# Swapping side chains on a minibinder for a universal stress protein

The surface this binder covers combines an exposed strand near the target's C-terminus, the face of a neighbouring helix and the N-terminal tail. The target is a universal stress protein from Actinomycetota, or possibly one domain of it.

Target sequence: MDDWKPQVIVLGYDGTAGSERAAALAAALAQTYGASMVVATAFRPFPRITEPTDKDALEIERARAVAESKAEELRALGIEVRISDLEGPADQAILNSAEAWKADLIVLGSRGHGPLAGLLLGSISQSVAHHATVPVLIAR

Starting binder: MSEDGSLIVESENFILVFNEEQAGALEEFLVAVVKNLLGESDEEARERVEKWKRGDLSVLLDQ

The 63-residue binder lays its second strand alongside target V136 to R140, and its helix across target W4, L25, L29 and Y33. All structures and outcomes here are computed rather than measured, so they may be mistaken. Each swap changes a binder residue, and each candidate is compared with the baseline, the best design so far.

## 1. S11->T, A25->S and N36->H

Q: Do you expect S11->T, A25->S and N36->H to push affinity up or down?

A: Up, by prediction, and this becomes the baseline. Binder H36 gives up asparagine's hydrogen bond to target T32 but lies against target L25 as well as A28. Binder T11 keeps the hydrogen bond to target R140, while S25 only grazes target W4. No single swap can take the credit.

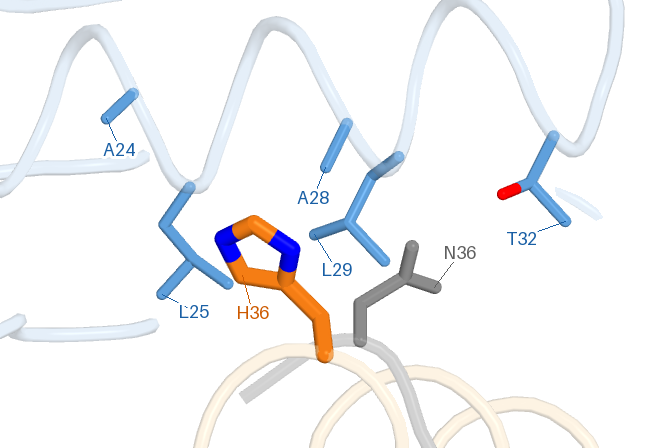
N36->H beside target L25, A28 and T32, with the old side chain gray, the new one orange and target residues blue. Each close-up shows one of several predicted models, with close polar atoms joined by dashes; the description keeps to bonds found in a majority of the models.

## 2. L26->H

Q: Might the L26->H candidate be expected to bind more poorly?

A: Yes, poorer binding is expected. In the binder's helix, leucine touches target W4 and P135; histidine retains only W4. A polar ring probably suits this greasy spot less well.

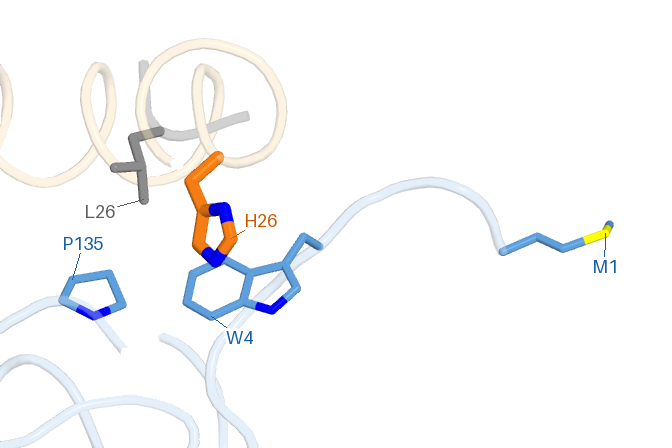
L26->H with target M1, W4 and P135.

## 3. L16->F, E20->K and L26->H

Q: Is the candidate with L16->F, E20->K and L26->H a stronger binder than the baseline?

A: No, it is predicted to be weaker. It has no reliable placement on the target, so its contacts cannot be read. L26->H is unfavorable alone and may be responsible, leaving the other swaps unjudged.

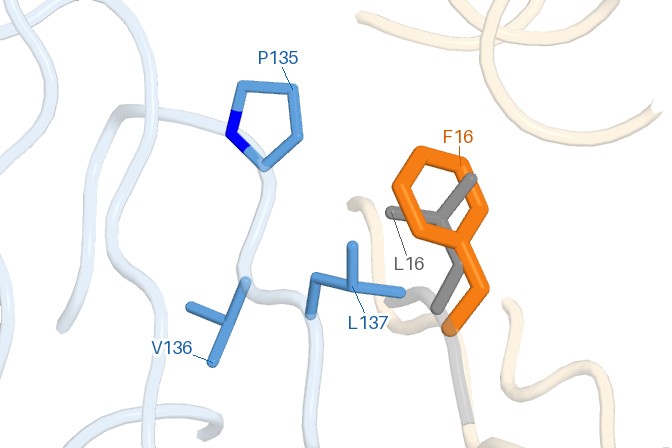
L16->F with target P135, V136 and L137.

## 4. L37->A

Q: Which way would you expect L37->A to move affinity?

A: Up, in the model, and the swap is kept. Alanine still touches target L25. Elsewhere, binder S25 gains a backbone hydrogen bond with target W4, H36 gains a hydrogen bond to target T32, and E28 meets target D3. The smaller side chain may let the helix settle more comfortably.

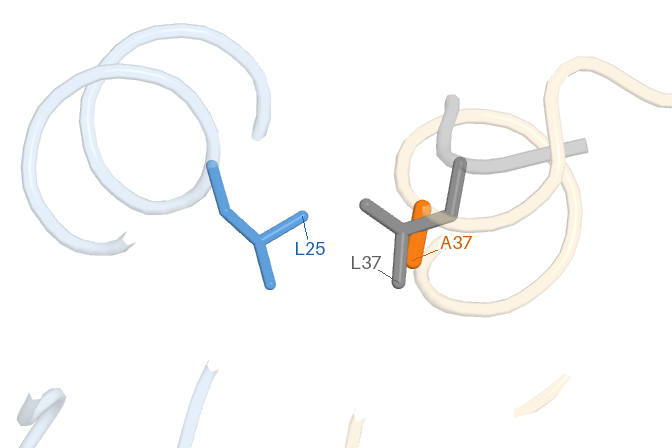
L37->A with target L25.

## 5. N13->E

Q: Should we expect N13->E to weaken binding?

A: No; predicted binding is similar, and the baseline stays. This binder loop residue bonds to target R140 backbone to backbone, which either side chain allows. The added negative charge forms no salt bridge.

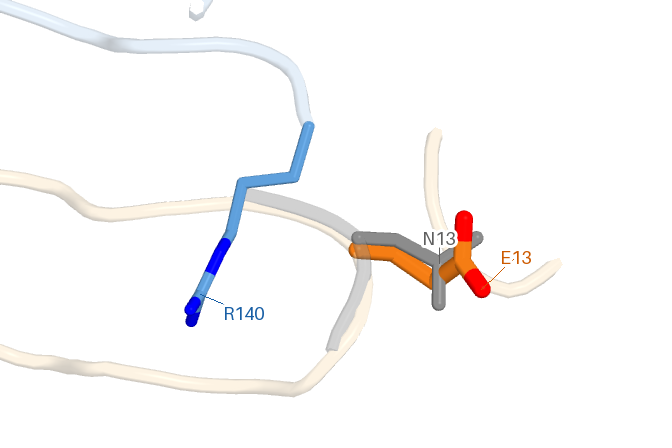
N13->E with target R140.

## 6. E21->K

Q: Does E21->K make a stronger binder than the baseline?

A: No, the two are predicted to be equivalent, so the swap is dropped. Neither residue at this helix position holds a contact with the target, which probably explains why reversing the charge matters so little.

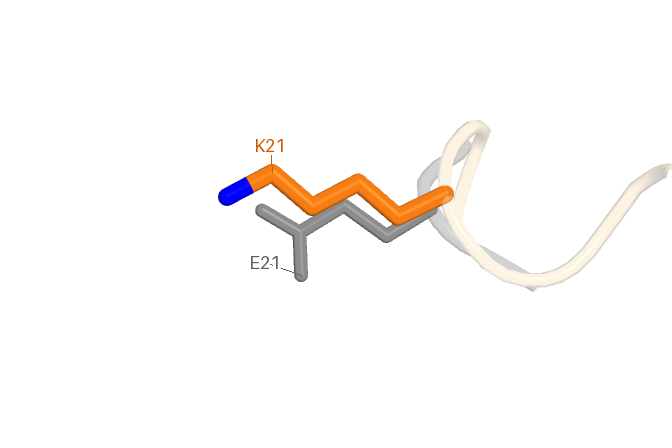
E21->K, with no target residue near enough to draw.

## 7. E12->K, L16->V and F29->Y

Q: What is your guess for E12->K, L16->V and F29->Y: affinity up or down?

A: Far down, by prediction. No dependable bound arrangement emerges. In the baseline, binder F29 nestles among target W4, P6, L29, Y33 and L105, where tyrosine's hydroxyl could be costly to bury. But valine also shortens the side chain facing target L137, and lysine brings positive charge near target R140, so the cause is unresolved.

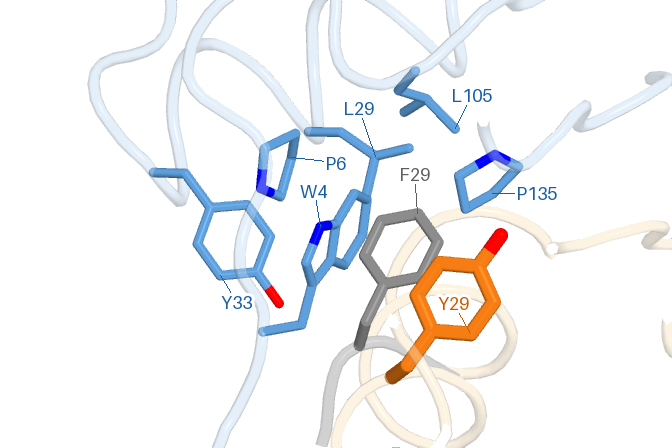
F29->Y, laid onto the earlier design's pose, with target W4, P6, L29, Y33 and L105.

## 8. A37->K

Q: Might the A37->K candidate be expected to bind more poorly?

A: Yes, poorer binding is predicted. Lysine leaves target L25 and merely brushes target R21, A139 and R140. Its positive charge near arginines may be unwelcome, and with leucine also trailing alanine, this position seems to prefer something small.

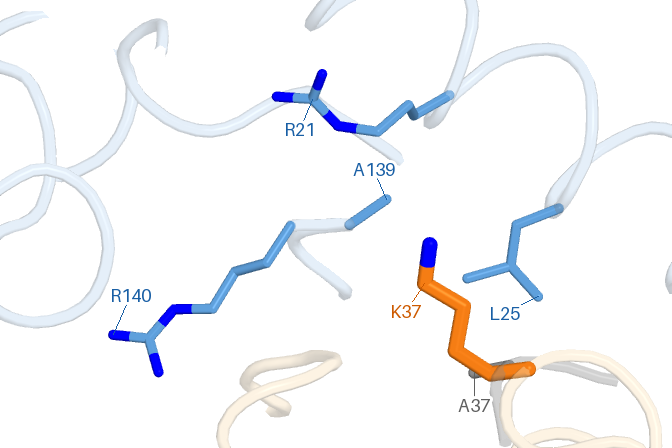
A37->K with target R21, L25, A139 and R140.

## 9. F14->L and I15->V

Q: Do F14->L and I15->V give a stronger binder than the baseline?

A: No, a far weaker one is predicted. On the binder's strand, L14 still touches target L137. V15 keeps its backbone hydrogen bond with target I138 but loses isoleucine's packing against that residue and target L121. Strand pairing seems to need nonpolar bulk behind it, although the swaps are not separated.

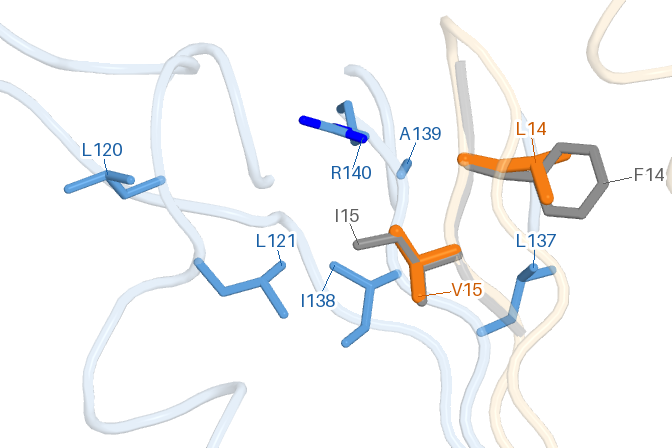
I15->V and F14->L with target L121, L137, I138 and R140.

## 10. L16->K and L26->I

Q: Would you expect L16->K and L26->I to raise or lower affinity?

A: The model lowers it sharply. Binder position 16 loses target L137, and position 26 loses target W4 and P135. The binder shifts, and its E10 salt bridge to target R140 breaks. Charge on a nonpolar patch is a plausible cause, as is isoleucine's different branching.

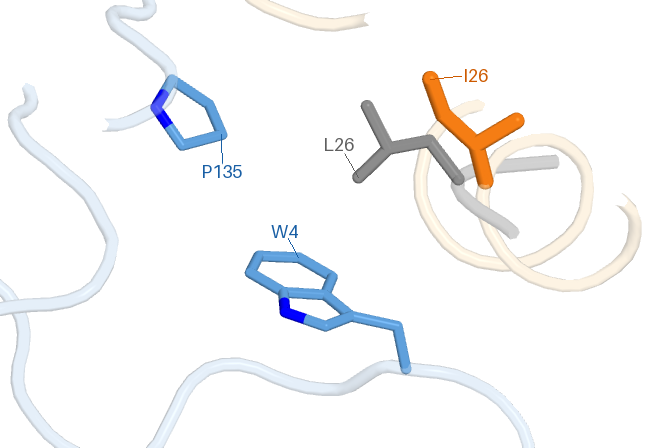
L26->I with target W4 and P135.

## 11. L16->M and F29->S

Q: Is poorer binding to be expected from L16->M and F29->S?

A: Yes, far poorer binding is expected. Methionine preserves the contact with target L137, but serine reaches only target W4, abandoning P6, L29, Y33 and L105. Binder L26 loses its contacts too. Emptying the hydrophobic pocket is the likelier explanation.

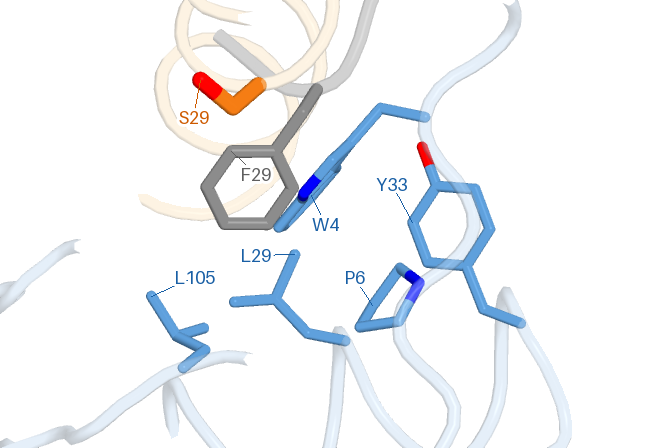
F29->S with target W4, P6, L29, Y33 and L105.

## 12. V17->R and E28->V

Q: Is the candidate with V17->R and E28->V stronger than the baseline?

A: No, it is computed to be equivalent and is set aside. Binder R17 adds a hydrogen bond to the backbone of target A129, and V28 removes a like charge beside target D3. Both look helpful, but binder L26 loses target P135, and the effects may cancel.

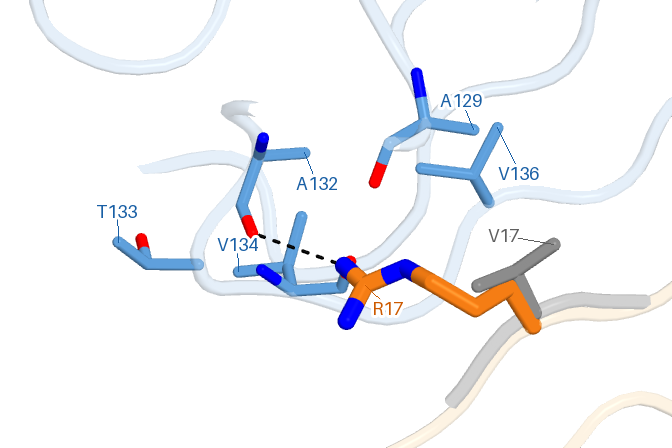
V17->R with target A129, T133 and V136.

## 13. L16->M, S25->D and L26->G

Q: In your view, do L16->M, S25->D and L26->G push affinity up or down?

A: Down a long way, the model says. Binder M16 spreads over target P135, V136 and L137, and D25 keeps the backbone bond with target W4. G26, however, loses its hold on W4 and P135. Glycine lacks a side chain and tends to loosen helices, making it the leading suspect.

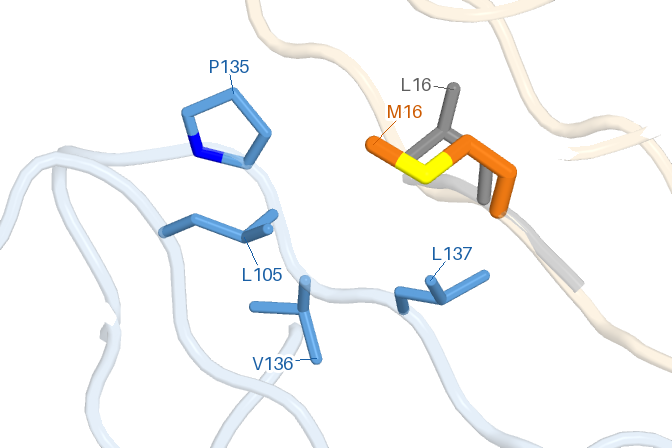
L16->M with target L105, P135, V136 and L137.

## 14. S2->F and L16->F

Q: Might S2->F and L16->F be expected to weaken binding?

A: No; this candidate is predicted to bind better and becomes the baseline. Where serine had no lasting contact, binder F2 rests on target L121 and A129, and neighbouring M1 now reaches target Q126 and H130. Binder F16 extends from target L137 onto P135 and V136. Both rings cover more nonpolar surface, though their separate contributions are unknown.

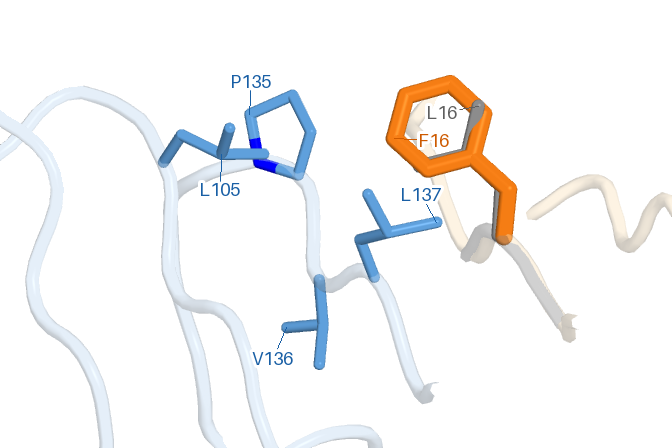
L16->F with target L105, P135, V136 and L137.

## 15. F29->L

Q: Does F29->L give a stronger binder than the baseline?

A: No, it is predicted to be far weaker. Leucine still touches target W4, P6, L29 and Y33 but falls short of target L105. This lone swap suggests that hydrophobicity is not enough: the pocket seems to need phenylalanine's reach and flat shape.

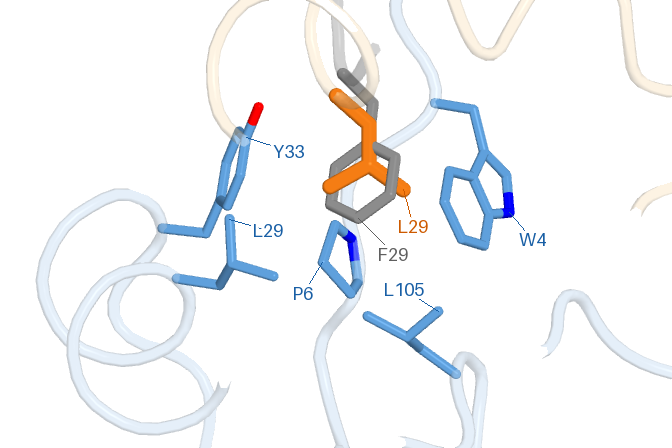
F29->L with target W4, P6, L29, Y33 and L105.

## 16. E3->G

Q: Do you think E3->G moves affinity up or down?

A: Neither direction, the prediction suggests, so the baseline stands. Binder E3 only skims target H130, and glycine makes no stable contact. Binder M1 also lets go of target Q126 and H130, which hints that its contacts contribute little.

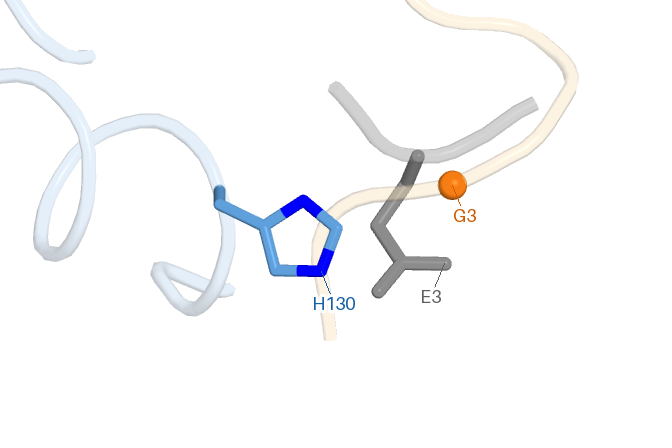
E3->G with target H130.

## 17. S6->I and V34->A

Q: Should the candidate with S6->I and V34->A be expected to bind more poorly?

A: Yes, poorer binding is predicted. Neither position, in the binder's first strand and helix respectively, engages the target before or after. The contacts do not explain this result; an effect on the binder's own fold is possible.

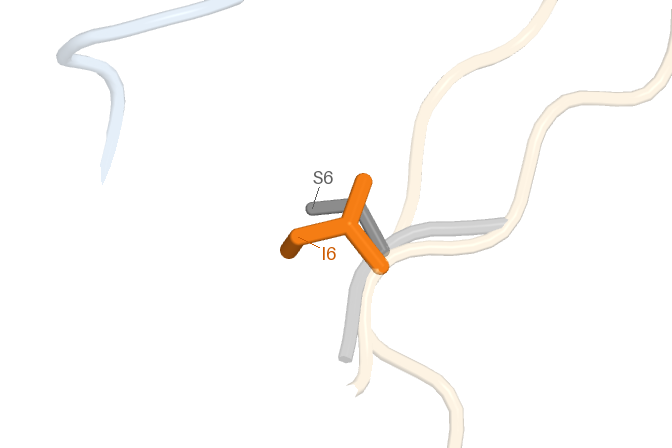
S6->I, with no target residue near enough to draw.

## 18. I8->V

Q: Is the I8->V candidate a stronger binder than the baseline?

A: No, it is modelled as equivalent and is not kept. This conservative swap in the binder's first strand makes no lasting target contact in either form. Binder M1 slips off target Q126, again without apparent cost.

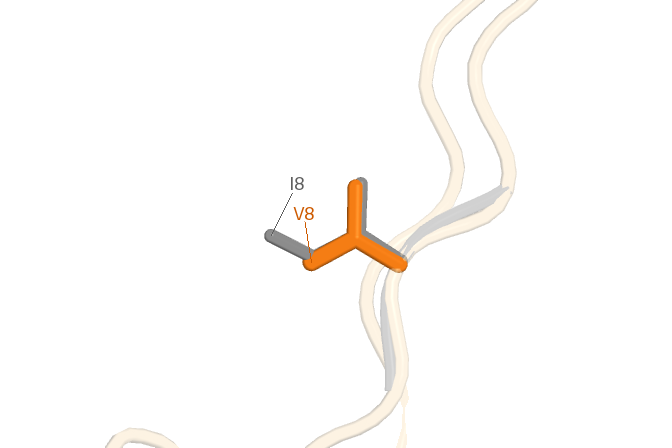
I8->V, with no target residue close enough to show.

## 19. E20->K, G24->E and L26->H

Q: Where would you expect E20->K, G24->E and L26->H to take affinity?

A: Steeply down, by prediction. The model cannot place this candidate with confidence. Binder positions 20 and 24 have no steady target contact in the baseline, whereas L26 leans on target W4. Histidine there is already unfavorable alone, and the other swaps may add to the cost.

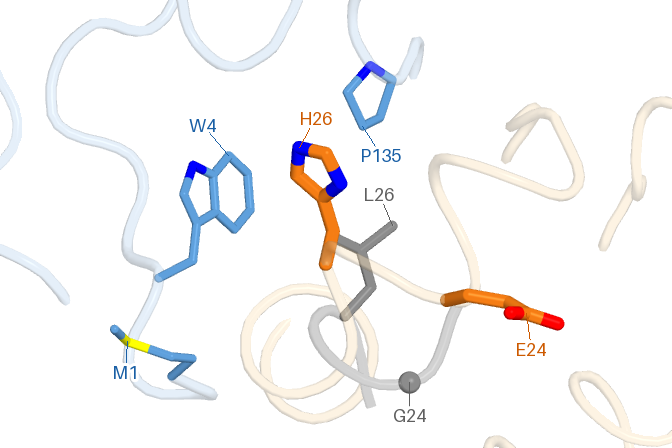
L26->H and G24->E with target M1, W4 and P135.

## What this target wants

The best design is candidate 14, which carries S2->F, S11->T, L16->F, A25->S, N36->H and L37->A. It is predicted to bind far better than the start, with a confidently modelled interface.

Final binder: MFEDGSLIVETENFIFVFNEEQAGSLEEFLVAVVKHALGESDEEARERVEKWKRGDLSVLLDQ

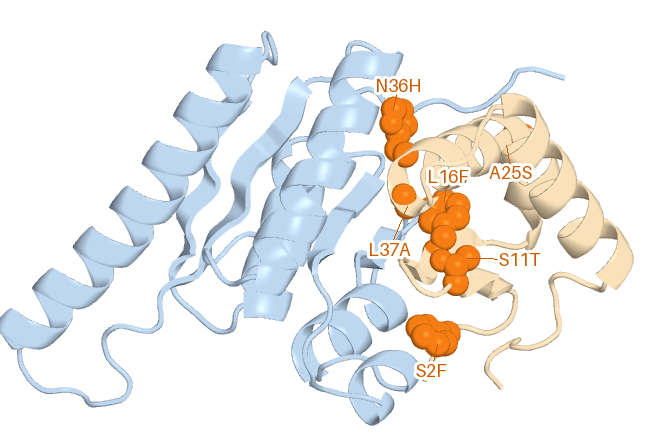
The whole final complex, with the target pale blue, the binder pale orange and side chains that differ from the start as orange spheres.

The predictions favor a paired strand backed by large nonpolar side chains. Binder N13, I15 and V17 make backbone hydrogen bonds with target R140, I138 and V136, while binder E10 forms a salt bridge with R140. Binder F14 and F16 cover target L137, and I15 and F2 cover target L121. Support for these side chains comes from combined swaps.

On the binder's helix, the evidence is more direct. The predictions favor phenylalanine at 29, reaching target L105; leucine at 26, against target W4; and a small alanine at 37, beside target L25.

They disfavor shrinking binder F29, histidine at 26 and lysine at 37. Less certainly, they argue against trimming F14 and I15 together or putting charge at 16. Changing the charge at binder positions 13 or 21 brings no predicted gain.